# Mutating a nanobody against a 2'-5' RNA ligase family protein

The target is a 2'-5' RNA ligase family protein from Sciscionella; the sequence shown may be one domain of it. The binder is a nanobody of 120 residues.

Target sequence: MPEPGTTAVLVLLPEADPLLALADPGMTRPGIPAHIALSYPFLPRDQVTAAVTERIGALLAGTGPCEVVLEEISTAPGFVAVDVPSLQPLADRLRRAWPELVPYGGRFGSAPRTHLTVGMGGTDHEAALLTDRLRERLPVRGTVREAVLVTLGGAGWETLHTIPLC

Starting nanobody sequence: QVQLQESGGGLVQPGGSLRLSCAASGSVSDMYNMGWYRQTPGNQRELVATITFRGRTEYADSLKGRFTISRENAENTVYLQMNSLKPEDTAIYYCKYVDYDSLYGAAVYWGQGTQVTVSS

Residues are numbered sequentially along each chain, not by an antibody scheme. Mutations are always in the nanobody.

The modelled site on the target mixes several chemistries. L10, A37, F79, F108 and W157 offer nonpolar surface, with Y40 and Y104 adding aromatic rings. R107 is positively charged, while D124 and E126 are negative. Loops around G26, P77 and G121 expose backbone that can hydrogen bond. The nanobody meets this site mainly through its three binding loops, CDR1, CDR2 and CDR3.

Every structure here, and every gain, loss or tie, is a computed estimate, not a measurement. Whether any design really binds is unknown. Each design is built on the current lead and compared with it; the starting nanobody is the first lead.

## L103F

Q: Judge the L103F variant, a mutation in CDR3: does predicted binding to the target drop?

A: No, it is predicted to climb, and L103F becomes the current lead. L103 packs on the target's H35, Y40 and W157, and its backbone hydrogen bonds to H35. In the new model F103 packs only on Y40. Two bonds elsewhere also vanish: Y37 to D124, and the backbone of the binder's Y104 to T117. The listed contacts therefore don't explain the gain, though an aromatic ring against Y40 is plausible chemistry.

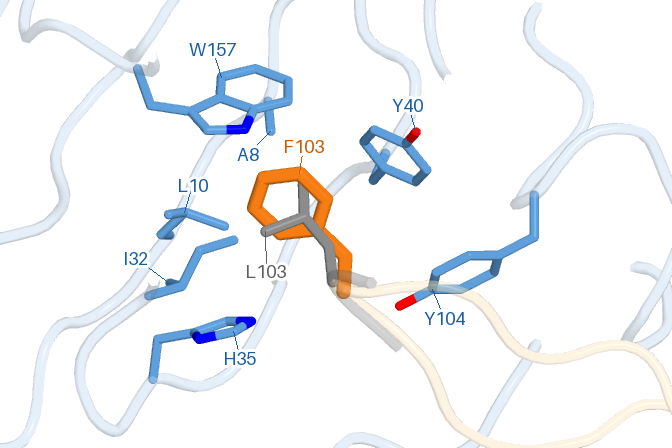
Close-up of L103F with target residues including H35, Y40 and W157 in blue; the old side chain is gray and the new one orange. The close-ups each come from a single predicted structure, whose polar contacts are dashed; the text counts only contacts that most of the models share.

## F103R with V108G

Q: Claim: the F103R and V108G variant, with both mutations in CDR3, is a better predicted binder than the current lead. Agree or disagree?

A: Disagree; it is predicted to bind worse, so the lead stays. R103 actually gains contacts: its side chain hydrogen bonds to the backbone of A37 and L38, and it packs on A37, S39, Y40 and P112. V108, which packed on P77, becomes a glycine with no lasting contact. Glycine has no side chain to cover P77, which may contribute, but the pair can't be separated.

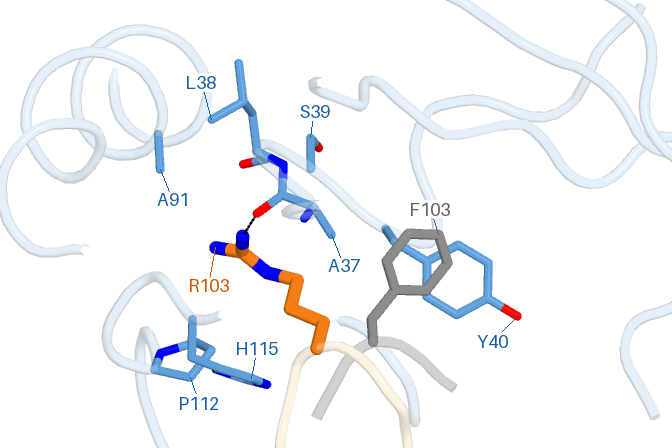
Close-up of F103R, with the old binder laid onto the new pose, near target residues A37, L38, S39, Y40 and P112.

## Y100S with Y104L

Q: True or false: Y100S and Y104L, both in CDR3, would cost the binder some of its predicted binding to the target.

A: True, and the predicted loss is large; the lead stays. In the lead, the side chain of Y100 hydrogen bonds to the backbone of P77 and packs on G78, M120 and G121. The binder's Y104 packs on the target's Y104, F108 and P112. The variant's placement is too uncertain to read new contacts from. Serine is much smaller than tyrosine and has no ring, so Y100S may leave a gap, but this design alone can't divide the blame.

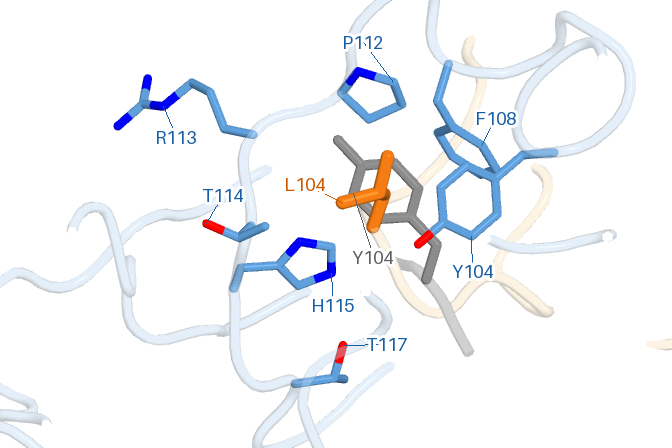
Close-up of Y104L, with the variant laid onto the earlier design's pose, near target residues Y104, F108 and P112.

## R54S with Y100M

Q: Suppose someone swapped in R54S, in CDR2, and Y100M, in CDR3. Would that be an upgrade for predicted binding?

A: No, a steep predicted downgrade, and the lead is unchanged. R54 hydrogen bonds through its side chain to the backbone of G26 and T28 and packs on G26. Y100 again holds the P77 backbone and packs on G78, M120 and G121. The model gives no trustworthy position for the variant. Methionine keeps some bulk but lacks tyrosine's ring and hydroxyl, a possible reason; the loss of R54 could matter too.

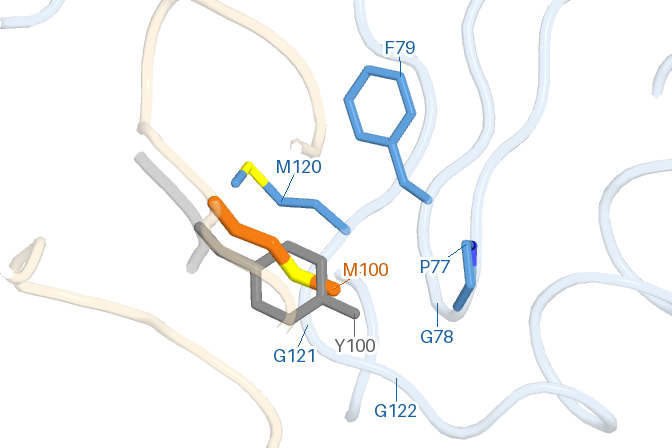
Close-up of Y100M with target residues P77, G78, F79, M120, G121 and G122.

## F53I with G105I

Q: Should F53I, in CDR2, together with G105I, in CDR3, be considered a gain-of-binding variant by prediction?

A: No, it is predicted to lose binding, and the lead stays. F53 packs on G121, whereas I53 has no lasting contact. G105 makes only slight contact with F79 and F108, while I105 packs on both and on H115. Other contacts shift: D101 now bonds to Y40, but the S27 backbone bond to R107 is gone, as is packing by T52 on T123 and by R54 on G26. Losing the aromatic ring at 53 may outweigh the new packing at 105, though the two changes came together.

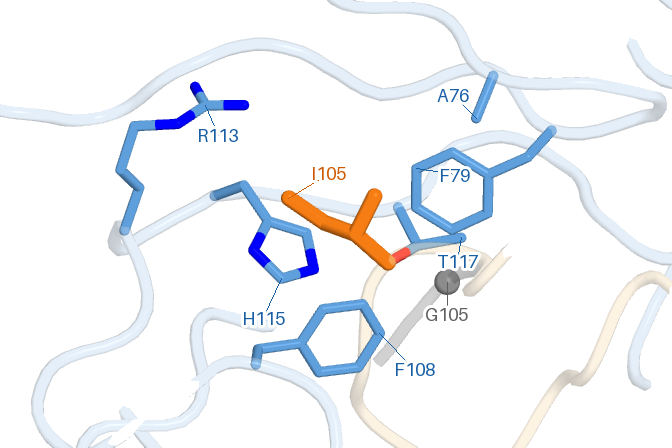
Close-up of G105I with target residues A76, F79, F108, R113, H115 and T117.

## S102A with Y104L

Q: Judge the S102A and Y104L variant, with both mutations in CDR3: does predicted binding to the target drop?

A: No, it is predicted to climb, and this pair joins L103F in the new current lead. S102 only grazes R29 and M120; A102 grazes a few more residues, including I32 and H35. L104 keeps its packing on the target's Y104 and F108, gives up P112, and adds Y40 and P103. Y37 regains its bond to D124, and V98 now packs on P77. Nonpolar leucine plausibly suits this largely greasy patch, but S102A may share the credit.

The same Y104L appeared beside Y100S in a heavily penalized design, which makes Y100S the likelier culprit there.

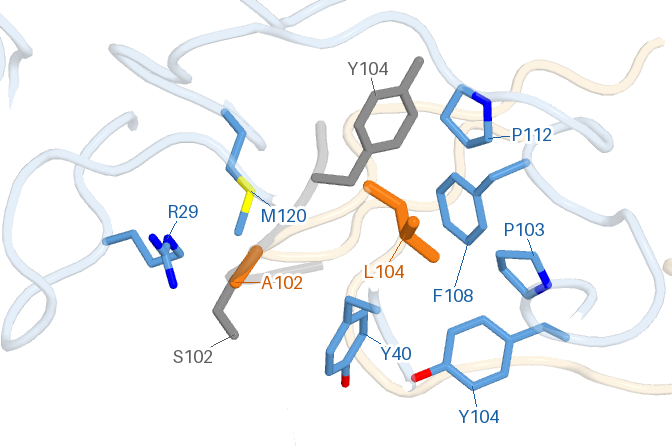
Close-up of Y104L and S102A with target residues including Y40, P103, Y104, F108 and M120.

## V28I with V108E

Q: Claim: the variant with V28I, in CDR1, and V108E, in CDR3, is a better predicted binder than the current lead. Agree or disagree?

A: Disagree; the prediction puts it about equal, and the lead stays. Residue 28 lightly touches R107 before and after. E108 still packs on P77, as V108 did, perhaps because the carbon part of glutamate's side chain can cover a proline. Elsewhere, new packing on P30 and F79 comes with the loss of Y37's bond to D124 and V98's packing on P77.

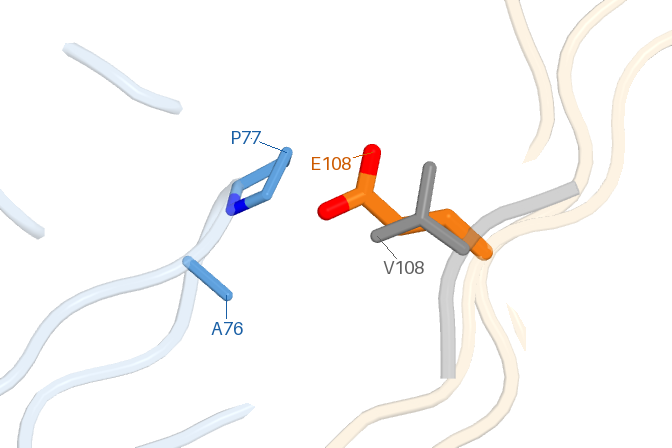
Close-up of V108E with target residues A76 and P77.

## E58L with V98F

Q: True or false: E58L, in CDR2, and V98F, in CDR3, would cost the binder some of its predicted binding to the target.

A: True, with a large predicted loss; the lead stays. E58 packs on T123, D124 and H125, and its side chain hydrogen bonds to the backbone of D124 and H125, despite sitting near the like charge of D124. V98 packs on P77. The variant can't be placed reliably, so its own contacts are unknown. Leucine cannot make glutamate's side-chain hydrogen bonds, a likely part of the problem, but V98F is not cleared.

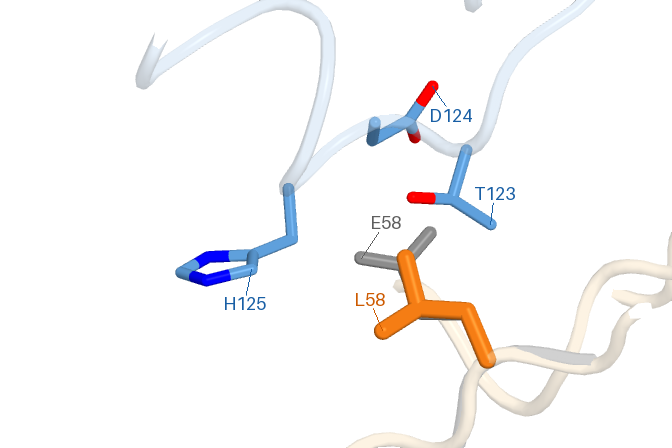
Close-up of E58L, with the variant laid onto the earlier design's pose, near target residues T123, D124 and H125.

## S29Y with D99S

Q: Suppose someone swapped in S29Y, in CDR1, and D99S, in CDR3. Would that be an upgrade for predicted binding?

A: No, more of a wash by prediction, so the lead stays. S29 merely touches R107, while Y29 packs on the target's Y104, R107 and F108. D99 packs on R107 and F108 and forms a salt bridge with R107; S99 keeps only faint contact with them. The new aromatic packing may offset the lost charge pairing.

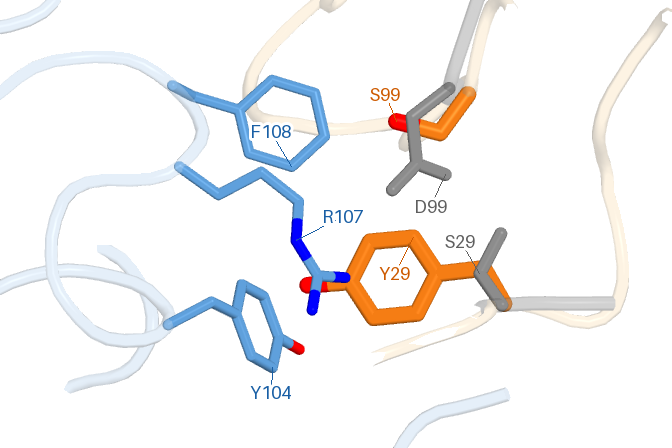
Close-up of S29Y and D99S with target residues Y104, R107 and F108.

## E58R

Q: Should E58R, a single mutation in CDR2, be considered a gain-of-binding variant by prediction?

A: No, it is predicted to lose binding, and the lead stays. R58 packs on H125 alone, giving up T123, D124 and the hydrogen bonds to the backbone of D124 and H125. Y37's bond to D124 goes as well. Arginine removes the like charge near D124, yet the result is worse, which suggests that E58's hydrogen bonds are worth more than that relief.

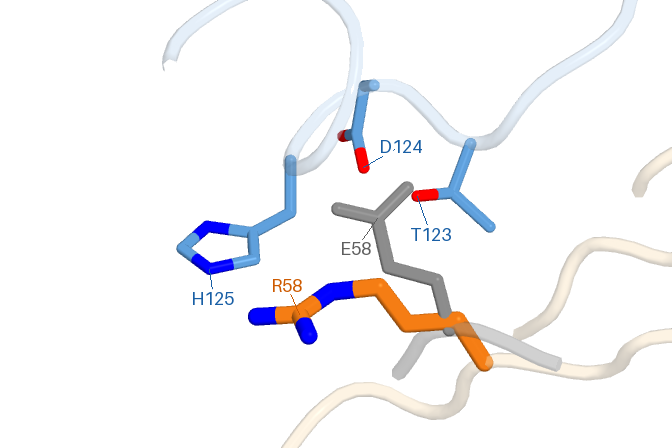
Close-up of E58R with target residues T123, D124 and H125.

## V28I

Q: Judge the V28I variant, a single mutation in CDR1: does predicted binding to the target drop?

A: No, it is predicted to hold steady, and the lead stays. Both V28 and I28 make only light contact with R107. Isoleucine is just slightly larger than valine and equally nonpolar, so a flat result is unsurprising.

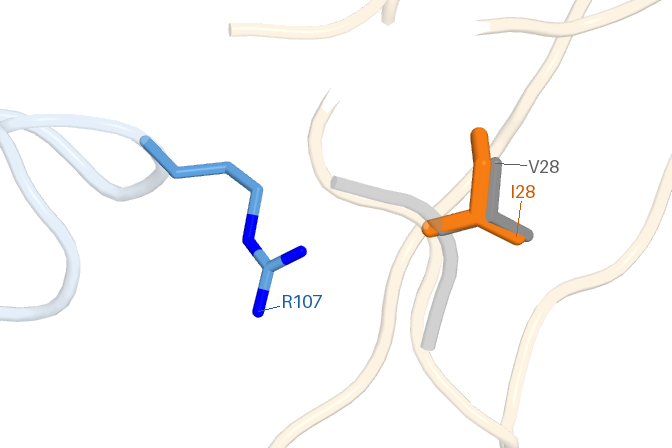
Close-up of V28I with target residue R107.

## T57Y with L104V

Q: Claim: the variant with T57Y, in CDR2, and L104V, in CDR3, is a better predicted binder than the current lead. Agree or disagree?

A: Disagree; it is predicted to bind worse, and the lead stays. Residue 57 makes slight contact with T123 either way. V104 still packs on Y40 and F108 and picks up P112, but loses P103 and the target's Y104. N33 also loses its bond to the G121 backbone. Valine is shorter than leucine and may fill the patch less well, though T57Y could contribute.

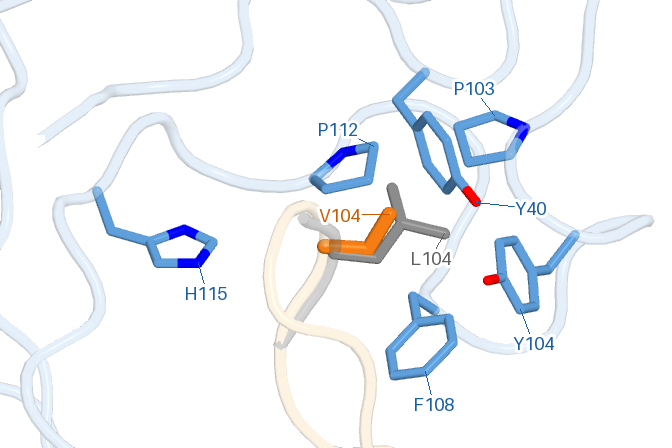
Close-up of L104V with target residues including Y40, P103, Y104, F108 and P112.

## Y100K

Q: True or false: Y100K, a single mutation in CDR3, would cost the binder some of its predicted binding to the target.

A: True, and the predicted loss is large; the lead stays. Y100's bond to the P77 backbone and its packing on G78, M120 and G121 are at stake, and the variant has no dependable modelled position. Lysine is long but charged and has no ring, so it is probably a poor replacement. With nothing else mutated, the loss belongs to position 100.

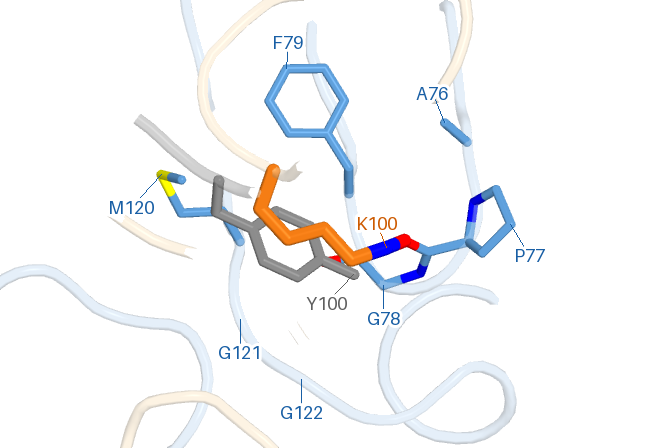
Close-up of Y100K with target residues including P77, G78, M120 and G121.

## R56Y with V108F

Q: Suppose someone swapped in R56Y, in CDR2, and V108F, in CDR3. Would that be an upgrade for predicted binding?

A: No, a severe predicted downgrade, and the lead stays. R56 packs on E126 and forms a salt bridge with it; Y56 packs on G26 instead. V108's packing on P77 disappears with F108, and K96 and V98 also let go of P77. Neutral tyrosine cannot replace arginine's salt bridge, which may explain part of the loss, but the two mutations are not separated.

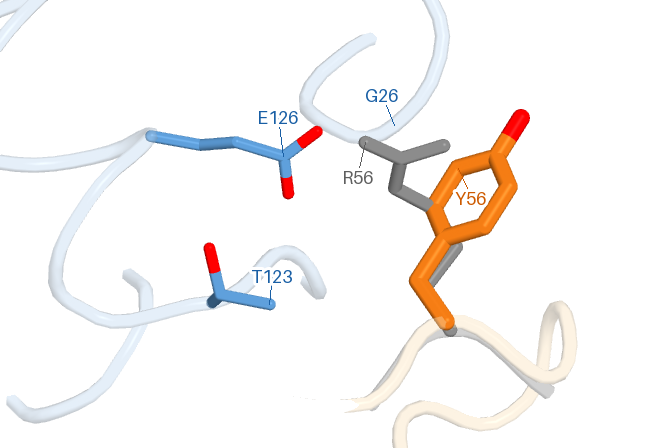
Close-up of R56Y with target residues G26, T123 and E126.

## V28I with D99L

Q: Should V28I, in CDR1, together with D99L, in CDR3, be considered a gain-of-binding variant by prediction?

A: Yes, it is predicted to gain binding, and it becomes the current lead. I28 now packs on the target's Y104 and R107. L99 loses the salt bridge with R107 but keeps packing on R107 and F108. Nearby bonds rearrange: G26's backbone replaces S27's in bonding to R107, and R54 reaches the P25 backbone and T28. Since V28I alone was flat, the gain comes from D99L or from the two together. Nonpolar leucine plausibly suits F108.

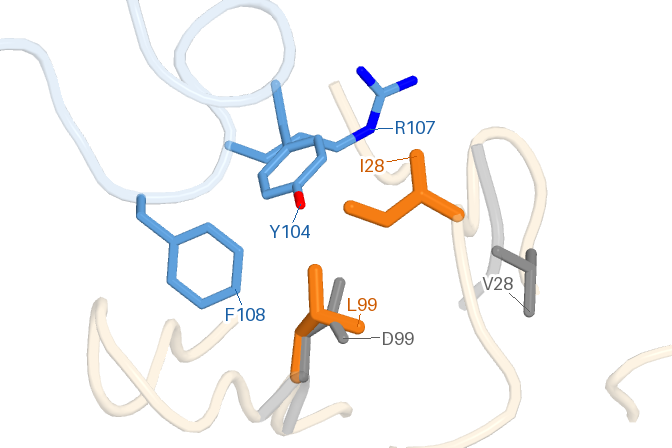
Close-up of D99L and V28I with target residues Y104, R107 and F108.

## The final design

The last lead is the overall best. It carries V28I, D99L, S102A, L103F and Y104L, and is predicted to bind far better than the starting nanobody, with a confidently modelled interface.

Final nanobody sequence: QVQLQESGGGLVQPGGSLRLSCAASGSISDMYNMGWYRQTPGNQRELVATITFRGRTEYADSLKGRFTISRENAENTVYLQMNSLKPEDTAIYYCKYVLYDAFLGAAVYWGQGTQVTVSS

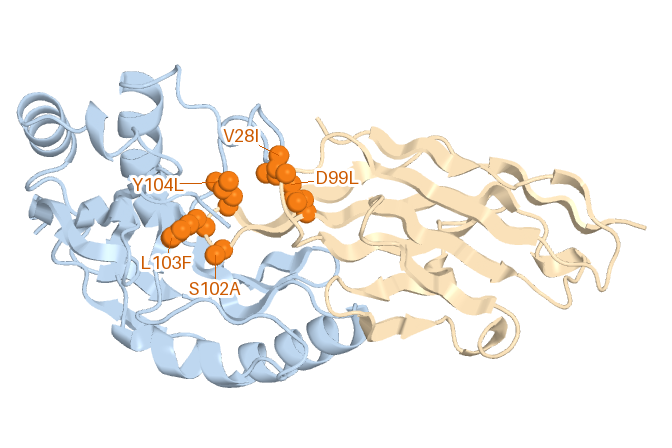
The whole final complex, with the target pale blue, the binder pale orange, and side chains that differ from the start shown as orange spheres.

## What this target wants from a binder

The predictions favor keeping Y100 above all. Lysine alone is heavily penalized there, and serine and methionine fail in pairs. The position seems to need an aromatic ring that can also hydrogen bond, set against P77, G78, M120 and G121.

E58 is the next anchor. Arginine alone is worse, and leucine fails alongside V98F, so the predictions favor a side chain that can hydrogen bond to the backbone of D124 and H125.

Across Y40, F108 and the target's Y104, they favor nonpolar bulk: phenylalanine at 103 and leucine at 104. Arginine at 103 and valine at 104 both appear in weaker designs, each with a partner that may share the blame. At 99, the salt bridge with R107 looks dispensable, since serine and leucine designs hold steady or improve without it.

More tentatively, keep R56 opposite E126, F53 against G121, and a side chain at 108 that covers P77. Valine and glutamate both do so, while the glycine and phenylalanine designs lose that contact and rank lower. R54 remains untested on its own.

The main things to avoid are losing the ring at 100, giving up E58's hydrogen bonds, and assuming that more contacts, or a salt bridge, must mean stronger predicted binding.